The site on this target, an Activator of Hsp90 ATPase homologue 1/2-like C-terminal domain-containing protein, poses a mixed chemical problem. Aromatic rings and glycines lie among acidic side chains, so a binder must cover nonpolar surface without stranding charges that water would otherwise solvate. The binder here was a nanobody, numbered sequentially along its chain rather than by an antibody scheme. All structures were predicted, and all binding changes came from computational scoring of those interfaces, not from measurement.

Target sequence: MGFPDRIERTVELAHPPEKVWTAITTAEGLGTWFGNEARIDLRPGGEAWLRWDEGGSQQLRVERVERPRIFGFTWQIYGLPAEDPRRTYVEFTLEPTGAGTRLTVVETGFAQLADDEHKTAHSGNVDGWAQELGELVTYLDAA

Starting nanobody: QVQLQESGGGLVQPGGSLRLSCAASGTNIGGKHMGWYRQAPGKERELVASILPFVPPYYAESVEGRFTISRDNVKNTLYLQMNSLKPEDTAMYYCRDVKSDSWGQGTQVTVSS

The predicted pose of the binder on its target:
């Protein structure tokens, strides 16, 4: 078994898929729960960007848009120089659960990294997804 | 309720080192946007360093290369390692949970001969 390529995290949301979709695919949503400011061209090949107040930014490329079920993008790998061309792929999947939604985030591509780079990027993003999915719950509950 | 408690400040000579700690309760700091700020006498509070999900830590230009922000998720504690300290680093240092805008009470760092 090689190094883990994958992060997977599922959350149960008490909100319909259309509301969850809007939160994860619009500048207003992403710029509130995920970052502090966002821009997104929501189409395959579109560019997106996130910025954190008193922090850095992330550039994304939109890869999949299958409203309201699948949203996928590639982005820079945590711990690597900004010019490094390697990317991981993130995919959100929304599954209706009655009045709510089961949201799964999967990030893949960590196996392309050497041991020390892998440890930094994978563990950092495991922690990041745990935190930011909690922020998504808070955002949706307040909206 | 998020509660933050700084420690580790003190008096140190120029060129010395200190490590500040910020113990958190009421939240898990792993993956959170956390920051260290400082306020010198007669000046406004300023960002020193921040640690965020998904991007590298950010440092103010005046401390880059000398200070390192980090965290220990088991101890639920944020750290600021301060090396090569200068008199201009003298300030009250605060930790902050950026999203909740929660602040600690601060710890004093004094750099003088």

Each candidate was built on the best design so far, called the reference, and compared with it. Substitutions always refer to the nanobody.

The short version for G30D in CDR1 with L52S in CDR2: far worse predicted binding. Binder G30 had grazed target D127 and Q131, while binder L52 had rested on target W52 and G55. The candidate had no reliable pose, so charge repulsion near target D127 and lost nonpolar cover were only possible explanations.

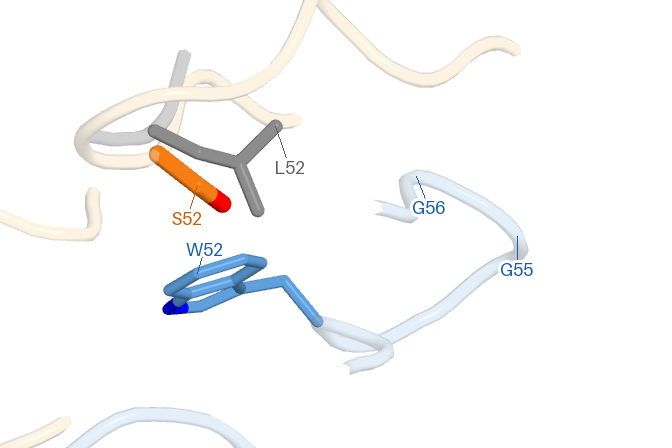
L52S near target W52, G55 and G56, with the old side chain gray, the new one orange and target residues blue. In every panel, a dashed line is a polar contact in that particular model; some don't hold up in repeat predictions, and the text doesn't count them.

When it came to R96Q in CDR3, predicted binding got worse. The arginine had formed a salt bridge with target E54, whereas neutral glutamine made no lasting contact. Binder K32, H33 and Y37 also lost contacts, suggesting that the charge pair helped seat the surrounding surface.

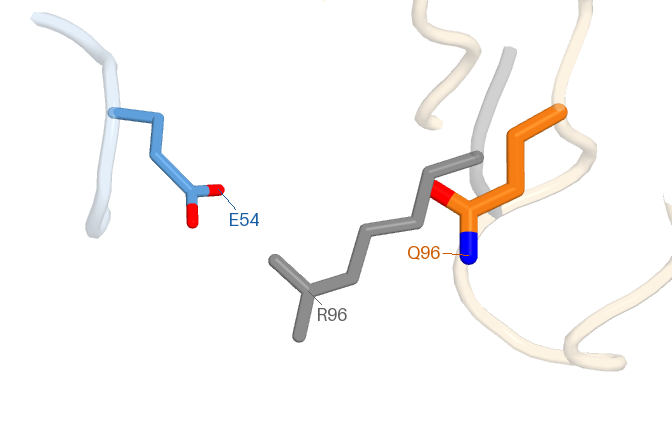
R96Q beside target E54.

For G30Y and H33I in CDR1 with P53S in CDR2, the predicted effect on binding was strongly unfavorable. Binder H33 had hydrogen-bonded to the backbone of target D53, which an isoleucine side chain cannot do, and binder P53 had lain against target E132. Without a trustworthy pose, the cause stayed unresolved.

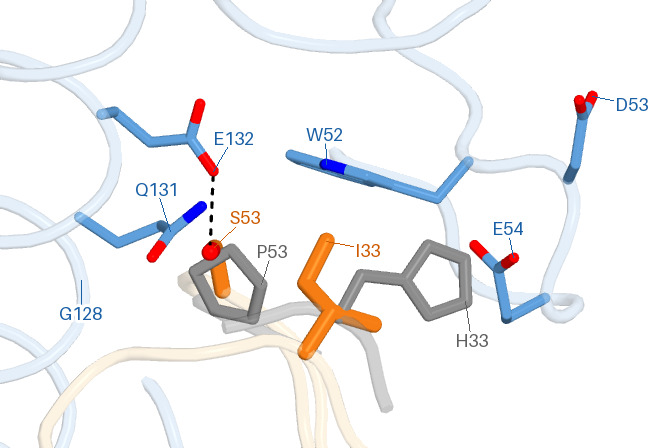
P53S and H33I near target W52, D53, E54 and E132.

The modelled consequence of G31D and K32S in CDR1 was greatly weakened binding. Binder G31 had skimmed the target helix bearing D127, G128, Q131 and E132, and binder K32 had leaned on target Q131. No dependable pose emerged, but adding an acid and removing a base plausibly clashed with this acidic surface.

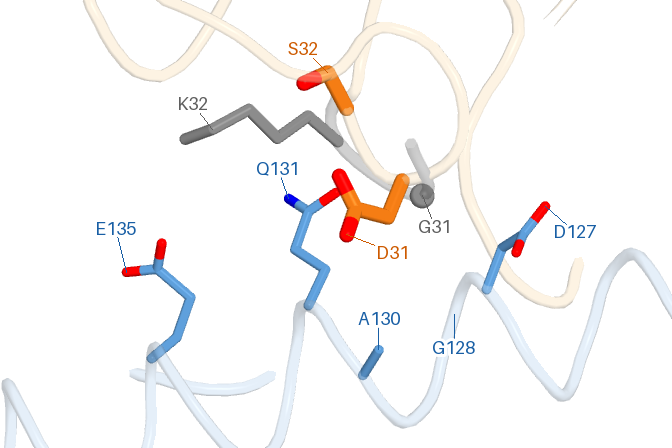
G31D and K32S near target D127, G128, Q131 and E135.

In short, N28S in CDR1 with L52A and P53S in CDR2 gave worse predicted binding. Binder residue 28 lost its faint touch on target Q131, and the alanine only brushed target W52, where leucine had packed. Binder S53 gained a hydrogen bond to target E132, and binder K99 a salt bridge to target E135, but these apparently did not compensate.

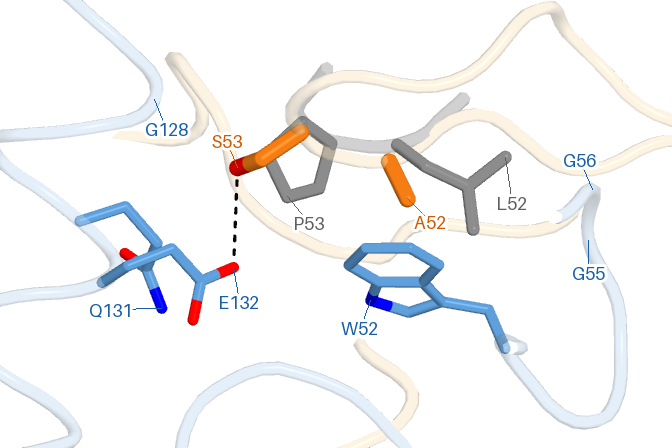
P53S and L52A near target W52, G55 and E132.

With G31E in CDR1 and S50R in CDR2, predicted binding got much worse, and the pose was uncertain. The first put an acid beside target D127. The second replaced a small serine, hydrogen-bonded to the backbone of target E54, with a long arginine. Either might have crowded the interface.

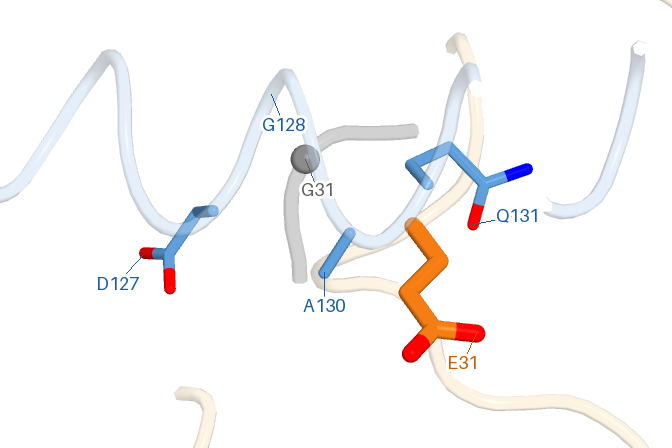
G31E, laid onto the earlier design's pose, near target D127, G128 and Q131.

The computed effect of H33I, L52A and V98I, one in each CDR, was strongly unfavorable to binding. The side chains that had bonded to target D53 and covered target W52 were replaced together, while binder V98 had had no regular partner. No convincing pose was found to tell their effects apart.

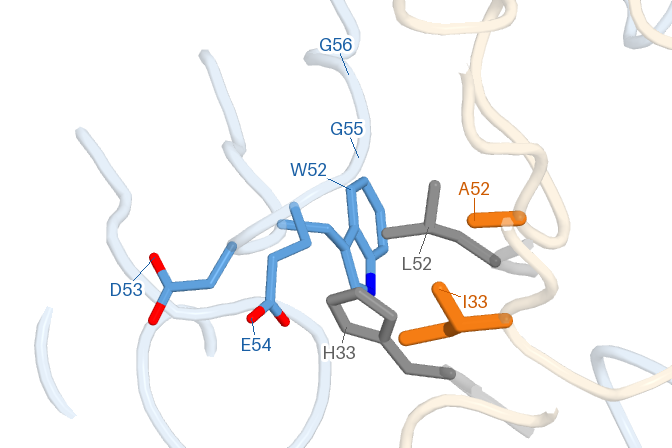
L52A and H33I near target W52, D53, E54 and G55.

The predicted consequence of K99R in CDR3 was strengthened binding. Lysine had hydrogen-bonded to the backbone of target T32 and W33. Arginine bonded to the backbone of target F34 and formed salt bridges with target E132 and E135, probably because its broad guanidinium group can serve several acceptors at once. Binder K32 gained a hydrogen bond to target Q131, binder H33 switched to target E132, and binder Y37 let go of target E54. This candidate became the reference.

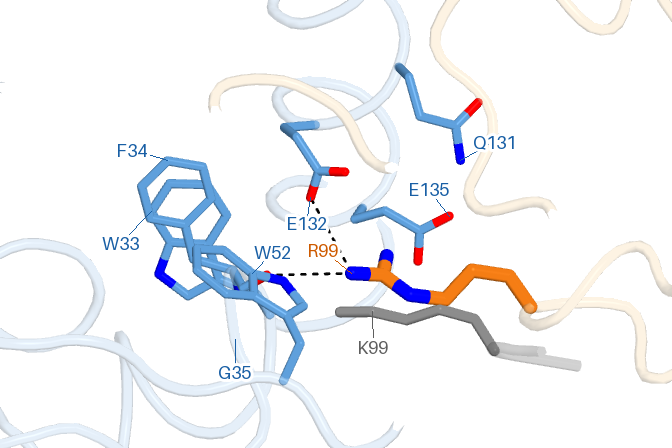
K99R near target W33, F34, E132 and E135.

The short version for K32R in CDR1 with F54Y and Y58M in CDR2: binding was expected to be far worse. Binder residues 32 and 58 kept their contacts. Binder F54 had occupied a pocket lined by target F34, W75, N125, G128, W129 and E132, and tyrosine added hydrogen bonds there to the backbone of target G128 and W129. Burying its hydroxyl may have cost more than those bonds repaid, and binder R99 also lost its salt bridge to target E132.

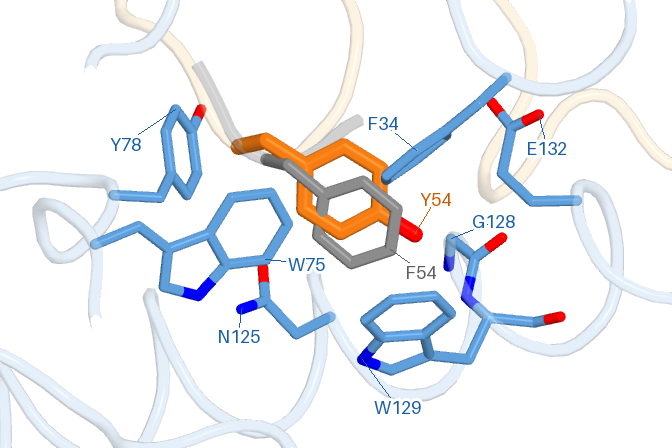
F54Y among target F34, W75, G128 and W129.

As for I51P in CDR2 with R96D in CDR3, modelled binding got much worse. Binder residue 51 traded a marginal contact with target Y78 for one with target Q131. Binder R96 had only grazed target E54 in this reference, and aspartate found no partner. Proline may have distorted the backbone, since neighboring S50 lost its hydrogen bond to target E54, and the new acid may have repelled that glutamate.

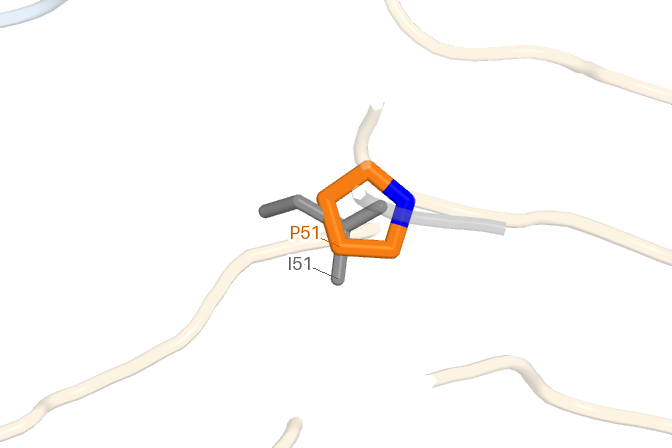
I51P, with the old binder laid onto the new pose and no target residue close enough to be drawn.

For G30A in CDR1 with P56S and Y58N in CDR2, the predicted effect on binding was favorable. The alanine packed against target D127, which glycine had hardly reached, and the serine came within grazing distance of target L80. The asparagine kept tyrosine's contact with target G55 and exchanged packing on target E54 for a hydrogen bond to its backbone. Any of these might have improved the fit, and all three entered the reference.

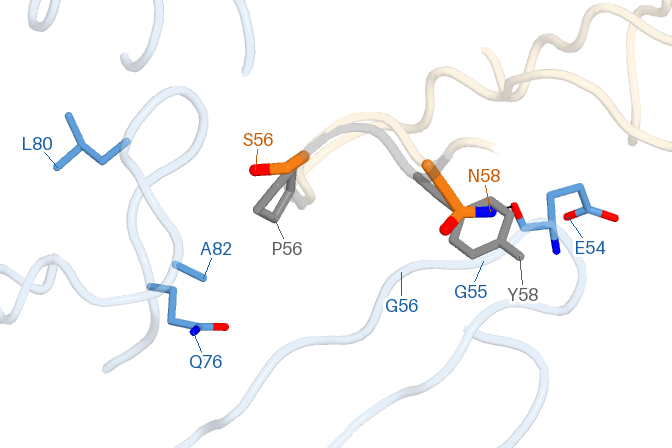
Y58N and P56S near target E54, G55 and L80.

The computed consequence of I51L and F54I in CDR2 was greatly weakened binding. Binder residue 51 still just brushed target Y78. Isoleucine at binder position 54 stayed in the pocket but lost contact with target E132 and the backbone hydrogen bond to target Q58. A short, branched side chain probably filled this space less well than a flat ring.

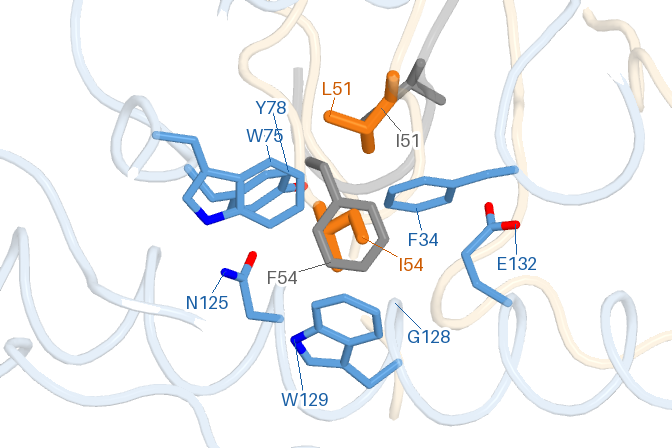
F54I and I51L near target F34, W75, Y78 and W129.

In brief, S50T with L52A in CDR2 left predicted binding about the same. Threonine preserved the hydrogen bond to the backbone of target E54. Alanine lost contact with that residue but still met target W52, against which binder H33 now also packed. Leucine thus seemed dispensable in this setting, and the reference was kept.

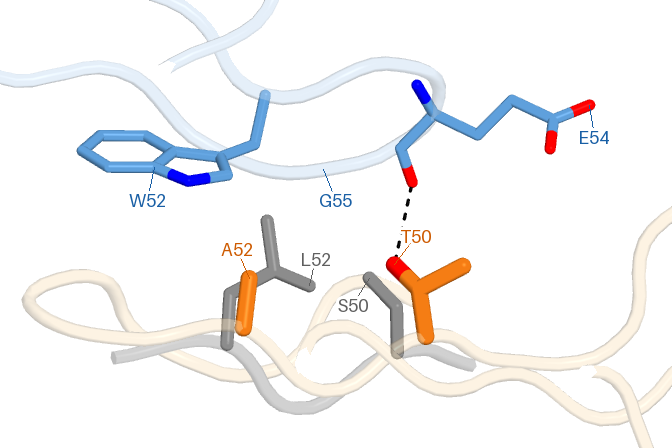
L52A and S50T near target W52, E54 and G55.

When it came to G31A in CDR1, predicted binding got much worse. The alanine pressed against target D127, where glycine had only skimmed the helix. Despite new bonds to target E54, binder K32 lost its hydrogen bond to target Q131, and binder H33 and P53 lost contact with target E132. As with the earlier acids, the position may have lacked room for a side chain or needed glycine's backbone freedom.

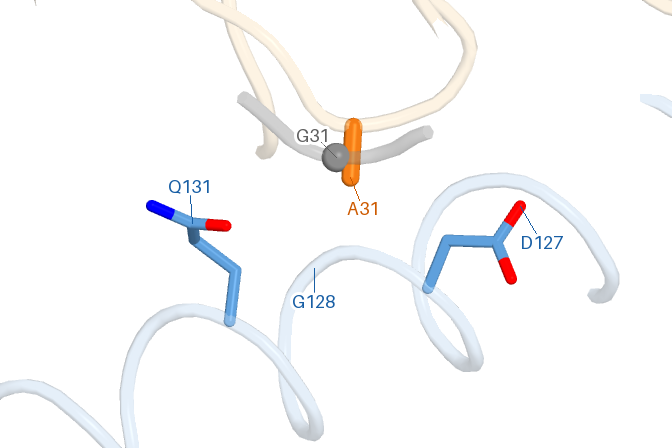
G31A beside target D127, G128 and Q131.

The modelled effect on binding of H33N, N58Y and R99K, one in each CDR, was roughly null. Binder residue 33 lost its hydrogen bond to target E132, and the tyrosine traded a backbone bond for packing on target E54. The lysine kept a salt bridge to target E132 but not to E135. The contacts did not explain why these losses cost so little, and the reference stood.

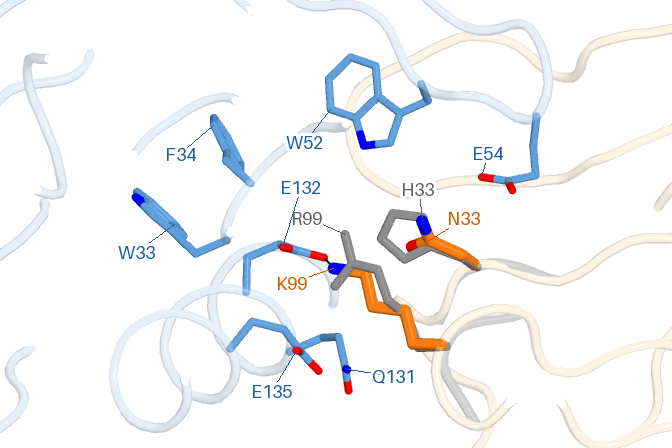
R99K and H33N near target F34, W52, E132 and E135.

The predicted consequence of K32R in CDR1 with L52F in CDR2 was strengthened binding. Arginine kept lysine's hydrogen bond to target Q131, packed against that residue and took over the salt bridge to target E135 from binder R99. Phenylalanine extended leucine's cover of target W52 and E54 to G55 and G56, plausibly because a flat ring lies well over glycines. The backbone of binder N28 and A30 also bonded to target Q131. The pair entered the reference together.

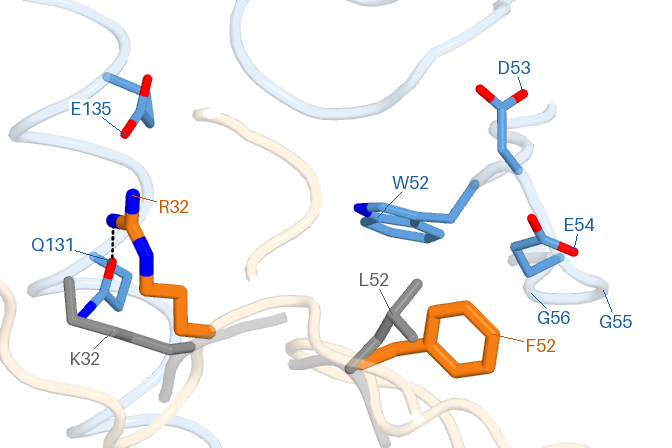
L52F and K32R near target W52, G55, G56, Q131 and E135.

The short version for R32K in CDR1 with F52L and N58K in CDR2: far worse computed binding. Binder K32 merely packed on target Q131, binder L52 retained only target W52, and binder K58 bonded to the backbone of target G55 instead of E54. The CDR1 backbone bonds to target Q131 vanished too. Undoing the previous gain probably contributed, though N58K may have added its own cost.

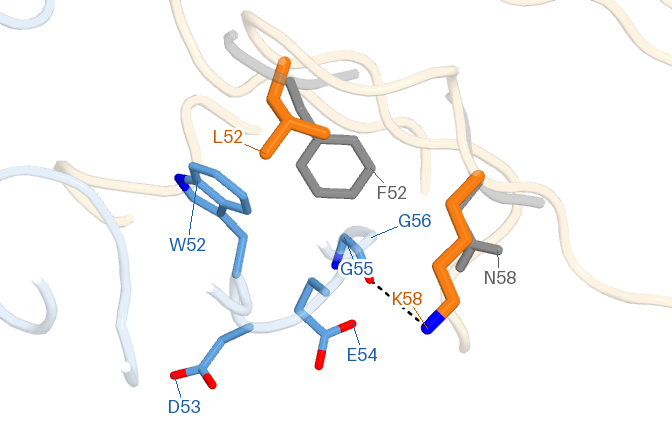
F52L and N58K near target W52, E54, G55 and G56.

The best design overall carried G30A, K32R, L52F, P56S, Y58N and K99R. It had a confidently modelled interface and was predicted to bind far better than the starting nanobody.

Final nanobody: QVQLQESGGGLVQPGGSLRLSCAASGTNIAGRHMGWYRQAPGKERELVASIFPFVSPNYAESVEGRFTISRDNVKNTLYLQMNSLKPEDTAMYYCRDVRSDSWGQGTQVTVSS

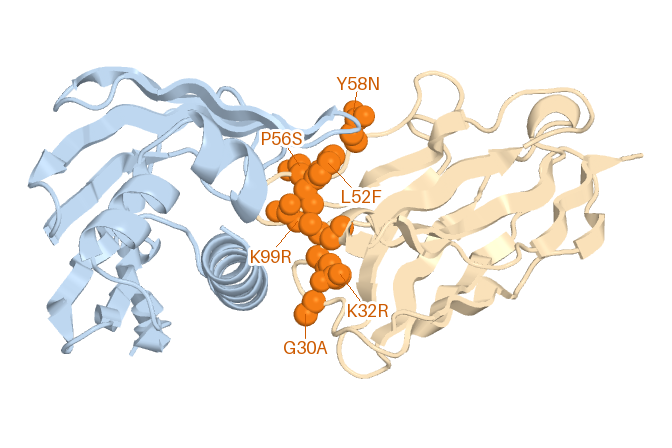
The final complex, with the target pale blue, the binder pale orange and side chains that differ from the start as orange spheres.

For this target, the predictions favored a nonpolar CDR2 core bordered by positive charge. Binder F54 filled the pocket around target F34, W75 and W129, while F52 and V55 covered target W52 and its neighboring strand. Arginines at binder positions 32, 96 and 99 met target E135, E54 and E132, respectively, although the gain from R32 was never separated from that of F52. Serine or threonine at binder position 50 and asparagine at 58 suited the backbone of target E54, though tyrosine at 58 also seemed tolerable. Beside the target helix, the predictions accepted alanine at binder position 30 but favored keeping glycine at 31. They argued against removing the charge at binder position 96 and, less certainly because other substitutions came along, against acids in CDR1, isoleucine at 33, proline at 51, and tyrosine or isoleucine at 54.